Researcher: The starting design is an 86-residue minibinder against a fibronectin type III domain-containing protein from Tenacibaculum ovolyticum.

Target: MKKIFYLFIFILSISCSNNSEELTDPKDNGGDSVIITDNSSGSTTCHKPHNLEVQNPTTNSTTCTWGDNNNSQLFNIEYGIRGFTLGNGTRVSAGSRYKEITGLNNSTEYDFYVRANCGGDLYSEWQGPHSFVTN

Starting design: DMSFRELMKDKEMREFFIEFIIKAKKEKISEKELEKIKKKFKKLLKKKKKKLSKELFEDLIDLAKTLSQKEAYYFMKNLEDFIYNN

A model of the two together, with the target as the first chain:
Amino acid sequence: MKKIFYLFIFILSISCSNNSEELTDPKDNGGDSVIITDNSSGSTTCHKPHNLEVQNPTTNSTTCTWGDNNNSQLFNIEYGIRGFTLGNGTRVSAGSRYKEITGLNNSTEYDFYVRANCGGDLYSEWQGPHSFVTN
Amino acid sequence: DMSFRELMKDKEMREFFIEFIIKAKKEKISEKELEKIKKKFKKLLKKKKKKLSKELFEDLIDLAKTLSQKEAYYFMKNLEDFIYNN
Repeated sequence: MKKIFYLFIFILSISCSNNSEELTDPKDNGGDSVIITDNSSGSTTCHKPHNLEVQNPTTNSTTCTWGDNNNSQLFNIEYGIRGFTLGNGTRVSAGSRYKEITGLNNSTEYDFYVRANCGGDLYSEWQGPHSFVTN
Repeated sequence: DMSFRELMKDKEMREFFIEFIIKAKKEKISEKELEKIKKKFKKLLKKKKKKLSKELFEDLIDLAKTLSQKEAYYFMKNLEDFIYNN
């Protein structure tokens, strides 16, 4: 009966502040979270993300989105000024198929790359670059 | 060779990460407090006889620290669904 209550504890923890916005399911690529991969019995394959997009850019932020065929729950994003060399950018982690990036300069072109973690030290190849511009 | 999902099957490890995420959403975590959290994580991994690469360790710390409120909600939901179904 009391098997899963972490979500309940989290909701209680944030409801002490103002009830600022409705929590709704985000609309992302593959938004149902019901991914049926046809060959998950594959031993070491870790597929790179696909359909890289950005949503809701502002003067200083954006939301990066992508698709995933691994049912992964950990991704790396690397972003930087358009044309940056992968390895030289800013890296952040995501726990789903999107990540809000903040602290950007306005009216500035950026690239981002993303890769999946498929368990342990098994990471996909990087997908990208995907270019975007802030307002 | 420890996946994030394998790590989260351990109740104590799971509770550690959820508490970290909740703390990060309630308040700004100082550099000093972050180092305490990292030390706790290392001790817990040793207690559970688990090893993570440096890269995966830092990725998990960064994940917990940087989730937005909406991202954290869906992260928790997906984690609960995984644990309930497995």

How does it sit?

Modeller: All structures and outcomes here are computational estimates, with no measurement behind them. The binder's fourth helix lies across the target's strands: E55 pairs with target R91 and R115, and L63 rests on target S93, A94 and G95. The fifth helix reaches target Q73 and Y98 through E100 and, along with the second, meets the target's hydrophobic N-terminal stretch. The first helix touches target N71 and Q73. Each step mutates the incumbent, the best design so far.

Researcher: What does D62P/T66N do?

Modeller: Binder D62 hydrogen-bonds to the backbone of target S93, and T66 to target K99. Predicted affinity decreases sharply, and no reliable pose emerges. Proline probably disrupts the helix, though either mutation could be responsible.

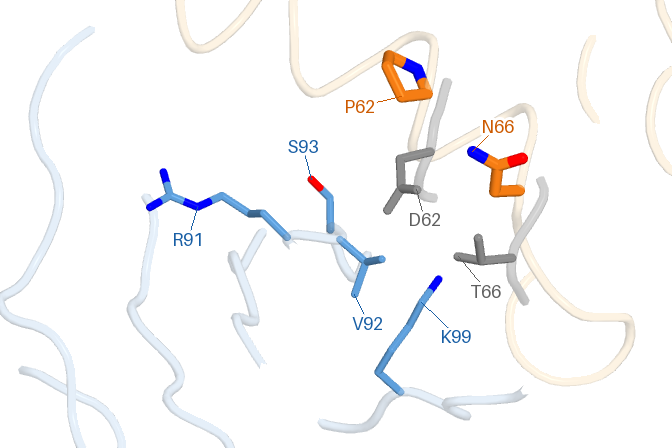
D62P/T66N, with old side chains gray, new ones orange, and target R91, V92, S93 and K99 blue. In every panel, a dashed line is a polar contact in that particular model; the text counts only contacts that most of the models share.

Researcher: And D59R/K70H?

Modeller: Binder D59 hydrogen-bonds to target N76, Y123 and S93, while K70 grazes target Y98. The pair is expected to hurt badly, leaving the binder's placement uncertain. A long, positive arginine may not fit the aspartate's polar network.

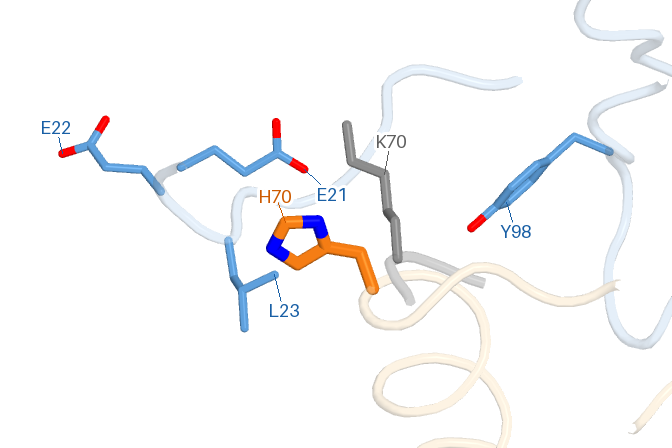
K70H laid onto the earlier pose, with target L23 and Y98.

Researcher: What about Y84E?

Modeller: The binder's tyrosine leans on target K3. The mutation is predicted to be harmless but brings no gain, so the incumbent stays. Glutamate finds no lasting partner, suggesting that this contact is dispensable.

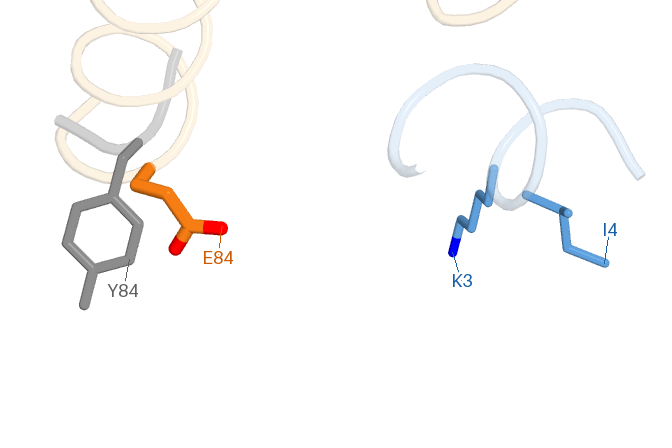
Y84E with target K3 and I4.

Researcher: How does L60D/E80F fare?

Modeller: Binder L60 brushes target L74; E80 lies against target I4, Y6 and L7, hydrogen-bonding to the backbone there. This step is predicted to be very harmful, with no dependable pose. A charge replacing leucine in hydrophobic surroundings is a plausible cause, but it is not isolated.

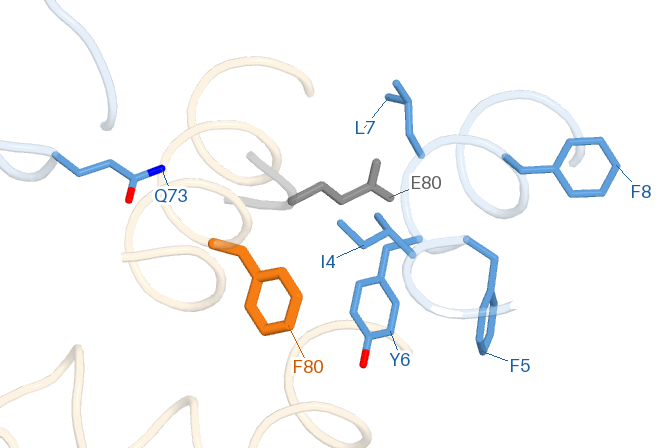
E80F laid onto the earlier pose, with target I4, Y6 and L7.

Researcher: What happens with E71R?

Modeller: Binder E71 rests on target Y98 and K99, forms a salt bridge with that lysine, and hydrogen-bonds to the backbone of target E100. Predicted affinity decreases greatly. No convincing complex forms, probably because arginine turns attraction to the lysine into repulsion.

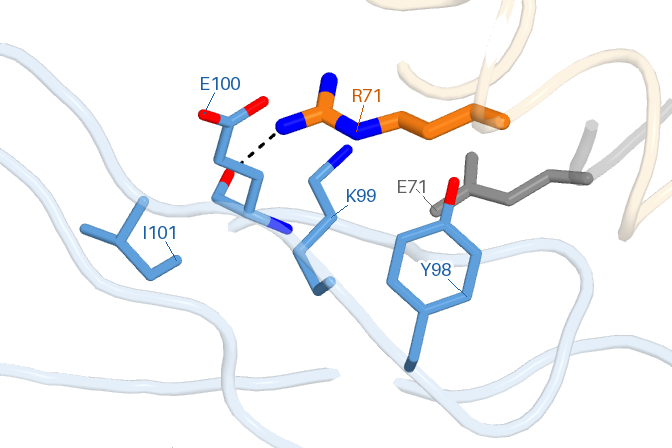
E71R with target Y98, K99 and E100.

Researcher: And D62L/Y73F?

Modeller: Binder D62 bonds to the backbone of target S93, and Y73 sits against target L7, I11 and L23. Together the mutations are expected to hurt. The pose becomes uncertain; both remove polar groups, and their effects cannot be separated.

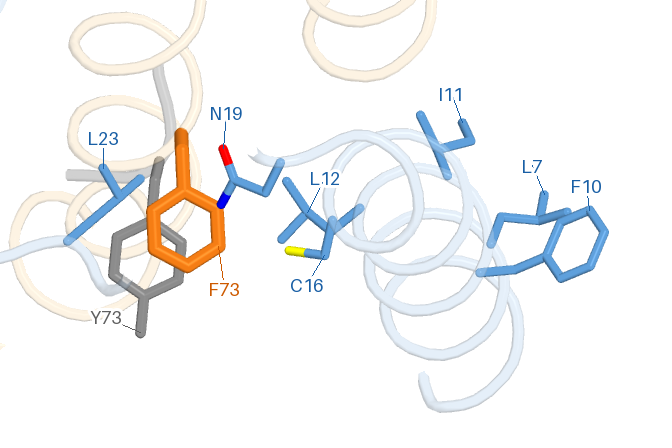
Y73F with target L7, I11 and L23.

Researcher: What does I18Y do?

Modeller: Binder I18, in the second helix, touches target Y6. Predicted affinity increases, making this the incumbent. The new tyrosine has no persistent target contact, so the contacts do not explain the gain.

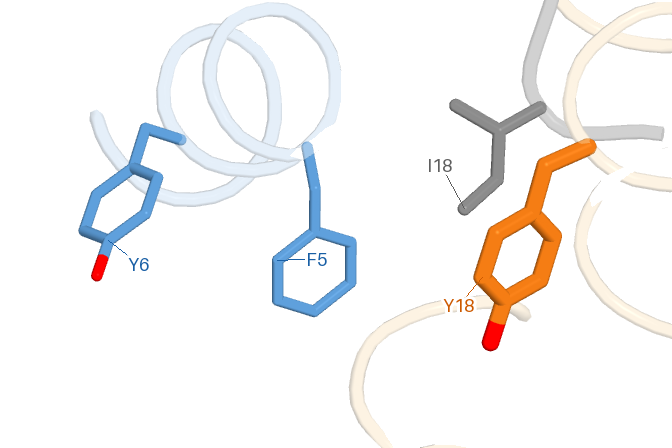
I18Y with target F5 and Y6.

Researcher: With I18Y in place, what about L60V/L67F?

Modeller: Both binder leucines make only glancing contact, L60 with target L74, and L67, in a loop, with target G95 and K99. The pair is predicted to be very harmful. Valine loses touch, while phenylalanine stays marginal. The binder shifts, bringing D59 against target L74 but losing the hydrogen bonds from R5 and F75 to target Q73, and Y73's contact with target I11. One or both leucines may help position the helices.

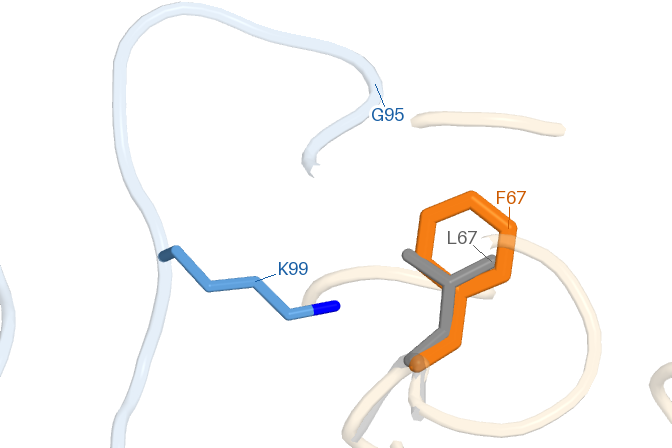
L67F with target G95 and K99, the old binder laid onto the new pose.

Researcher: How about E15R/D59L?

Modeller: Binder E15 has no regular target partner, whereas D59 bonds to target N76, Y123 and S93. Predicted affinity decreases steeply, and the binder cannot be placed reliably. As with arginine, losing the aspartate's hydrogen bonds is the likely cause, though neither replacement appears alone.

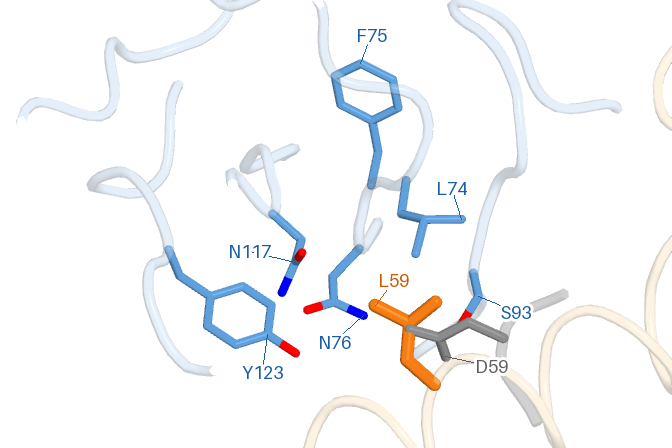
D59L with target N76, S93 and Y123.

Researcher: And A72Y?

Modeller: In the incumbent, A72 makes no consistent target contact. The mutation is expected to hurt. The new tyrosine reaches target I11, but the pose moves and binder Y73 loses that same residue, so the added bulk seems to displace its neighbour.

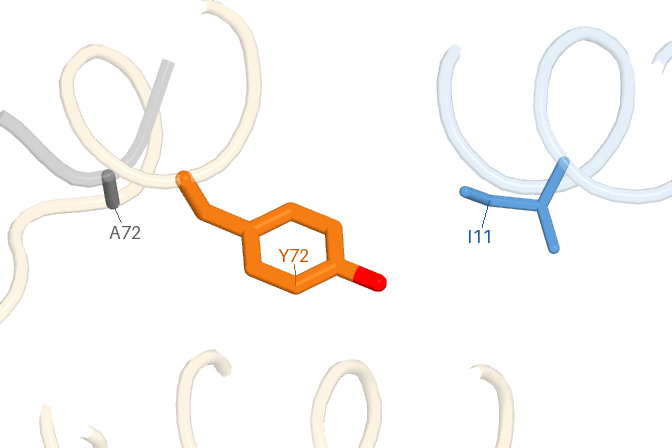
A72Y with target I11, the old binder laid onto the new pose.

Researcher: What comes of D62W?

Modeller: Binder D62 sits against target S93, hydrogen-bonding to its backbone and side chain. A large decrease in predicted affinity follows, with no trustworthy pose. Like proline and leucine, tryptophan lacks the small carboxylate that this site appears to prefer.

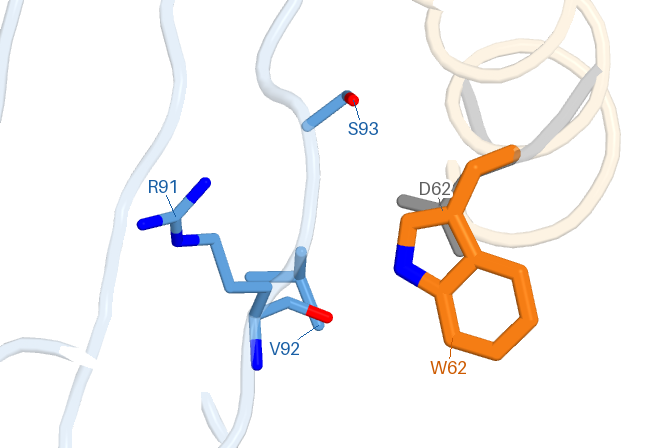
D62W laid onto the earlier pose, with target R91, V92 and S93.

Researcher: What about Y73E?

Modeller: Binder Y73 rests on target I11. This mutation is predicted to be harmful. Glutamate holds no contact, and as the binder shifts, R5 loses its bond to target Q73 and L56 leaves target G120. A charge probably suits this hydrophobic stretch poorly.

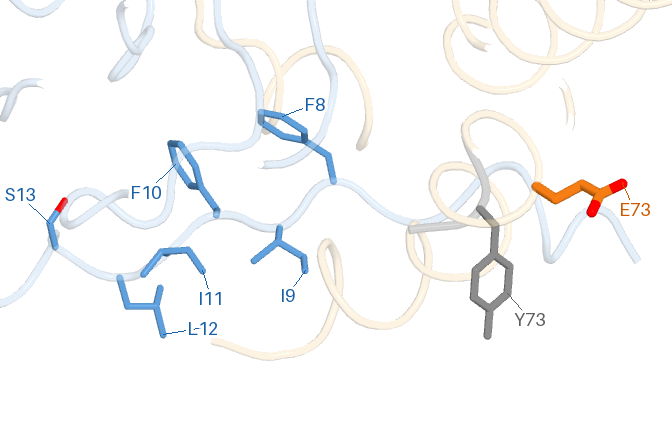
Y73E with target F10, I11 and L12.

Researcher: And L67Y?

Modeller: Binder L67 only skims target G95 and K99. Replacing it is expected to hurt severely, and no clear pose remains. Together with the step containing L67F, this suggests that the loop accommodates aromatic rings badly.

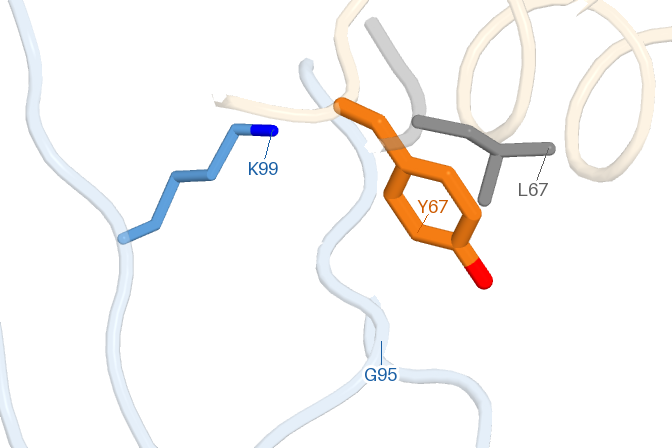
L67Y with target G95 and K99.

Researcher: How does M8I fare?

Modeller: Binder M8, in the first helix, has no stable target contact. The mutation is predicted to be helpful and joins I18Y in the incumbent. Isoleucine meets target Q73, and in the shifted pose F4 gains target Q73 and L74, while R5 bonds to the backbone of target N70. Binder S53, L56 and D59 lose target D121, G120 and Y123, respectively. Better seating of the first helix may outweigh those losses.

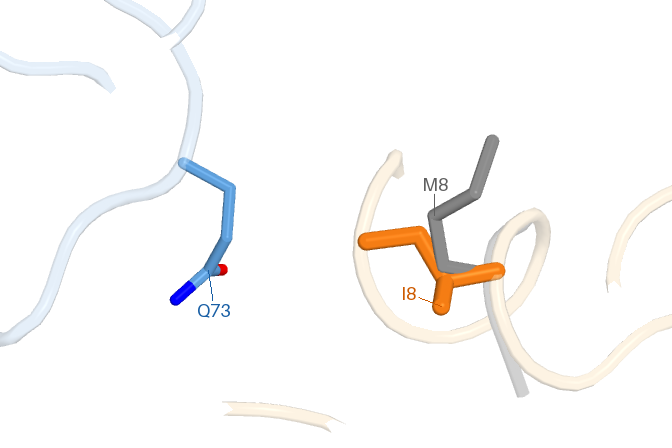
M8I with target Q73, the old binder laid onto the new pose.

Researcher: What does L79I do?

Modeller: Binder L79, in the fifth helix, also lacks a regular target partner. Predicted affinity increases, and the mutation is carried forward. The pose adjusts, with isoleucine against target Q73. Branching nearer the backbone may give a better fit to that glutamine.

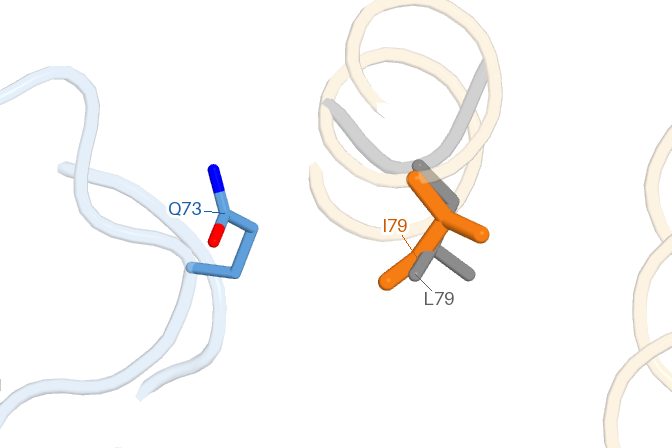
L79I with target Q73, the old binder laid onto the new pose.

Researcher: And E55W/E71D?

Modeller: Binder E55 pairs with target R115 and touches target Y123. Binder E71 pairs with target K99 and bonds to the backbone of target E100, close to that residue's negative charge. The step is predicted to be very harmful, leaving no credible pose. Tryptophan cannot form a salt bridge, and aspartate may be too short for the other one; either could explain it.

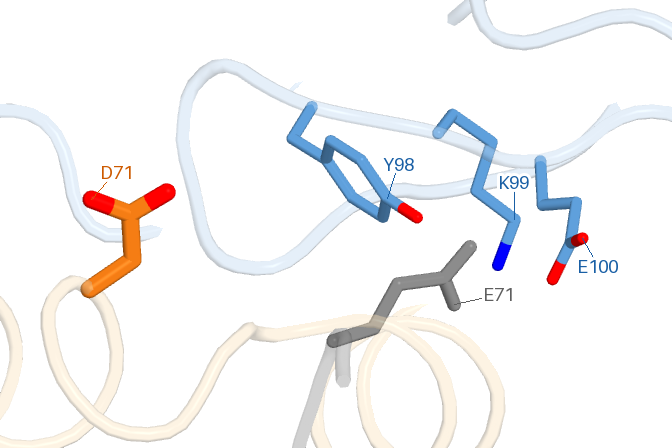
E71D laid onto the earlier pose, with target Y98, K99 and E100.

Researcher: What happens with F20K?

Modeller: Binder F20, in the second helix, makes no sustained target contact. Predicted affinity decreases markedly. Lysine makes none either, but the binder moves: R5 loses target Q73, L60 loses target L74, and L63 trades target G95 for L74. The phenylalanine may support the binder's own core.

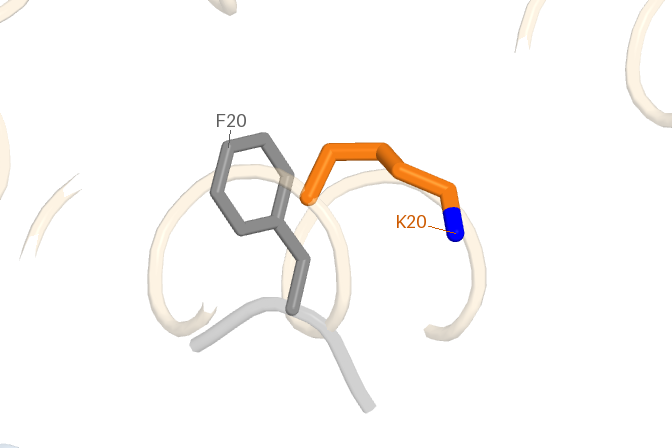
F20K, with the old binder laid onto the new pose.

Researcher: How about S68N/M76L?

Modeller: Binder S68, in a loop, just reaches target E100, and M76 now has no lasting target contact. The pair is expected to help, and both enter the incumbent. The pose shifts and asparagine hydrogen-bonds to target E100, while leucine remains without a partner. The longer amide may supply the gain, but a contribution from M76L cannot be excluded.

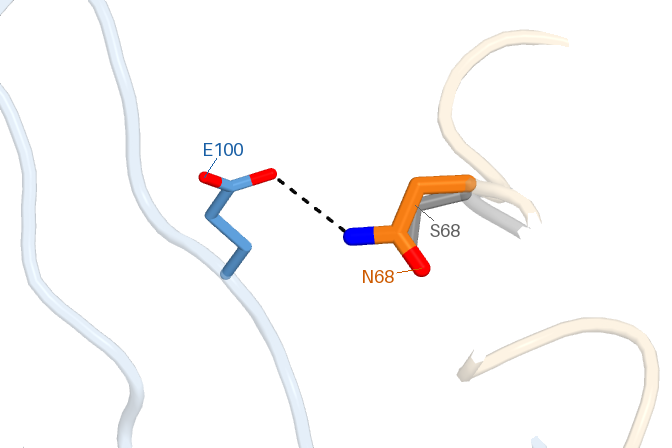
S68N with target E100, the old binder laid onto the new pose.

Researcher: And E80T?

Modeller: Binder E80 no longer touches the target consistently. The mutation is predicted to be harmless, with no advantage, and is not kept. Threonine also finds no partner. Binder K70 and E71 gain backbone hydrogen bonds with target Y98, while I8 and D62 lose packing against target Q73 and S93, and N78 loses its bond to target S72. These changes may cancel out.

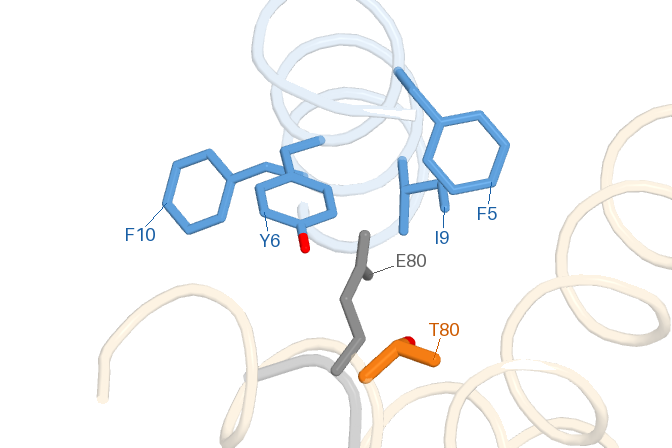
E80T with target F5, Y6, I9 and F10.

Researcher: Which design is best overall?

Modeller: The one carrying M8I/I18Y/S68N/M76L/L79I, which has a confidently modelled interface and far higher predicted affinity than the start.

Final design: DMSFRELIKDKEMREFFYEFIIKAKKEKISEKELEKIKKKFKKLLKKKKKKLSKELFEDLIDLAKTLNQKEAYYFLKNIEDFIYNN

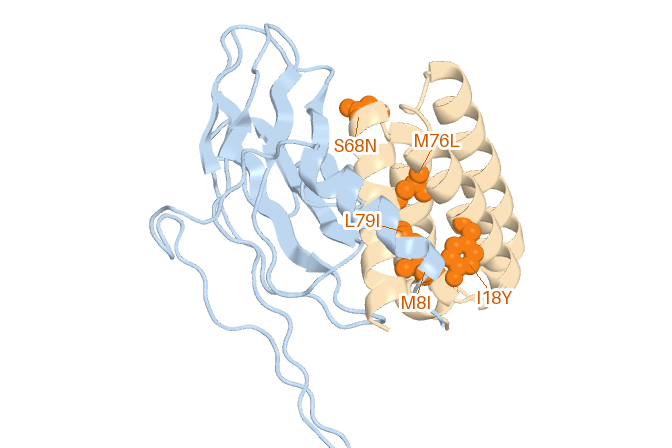
The final complex, with the target pale blue, the binder pale orange, and side chains that differ from the start as orange spheres.

Researcher: What does this target want from a binder?

Modeller: The predictions favor acidic side chains along its strands. The clearest cases are binder E71, against target K99, and D62, against target S93. Binder D59 at target N76 and E55 at target R115 fit the pattern, though that evidence comes from paired mutations. Binder T66 and N68 add polar contacts to target K99 and E100.

They also favor hydrophobic packing around target Q73, from binder isoleucines 8 and 79 alongside F4 and F82, with R5 hydrogen-bonding nearby. Binder L60, L63 and F75 cover target L74 and S93 through G95, and Y73 meets target L12. Tyrosine is preferred at binder position 18 for no evident reason, while positions 80 and 84 tolerate the single mutations tried.

In the binder, the predictions argue against reversing or removing the interface acids, placing aromatic rings at 67 or 72, and putting a charge in place of F20 or Y73. Even residues with little target contact can matter, probably by holding the binding surface in shape.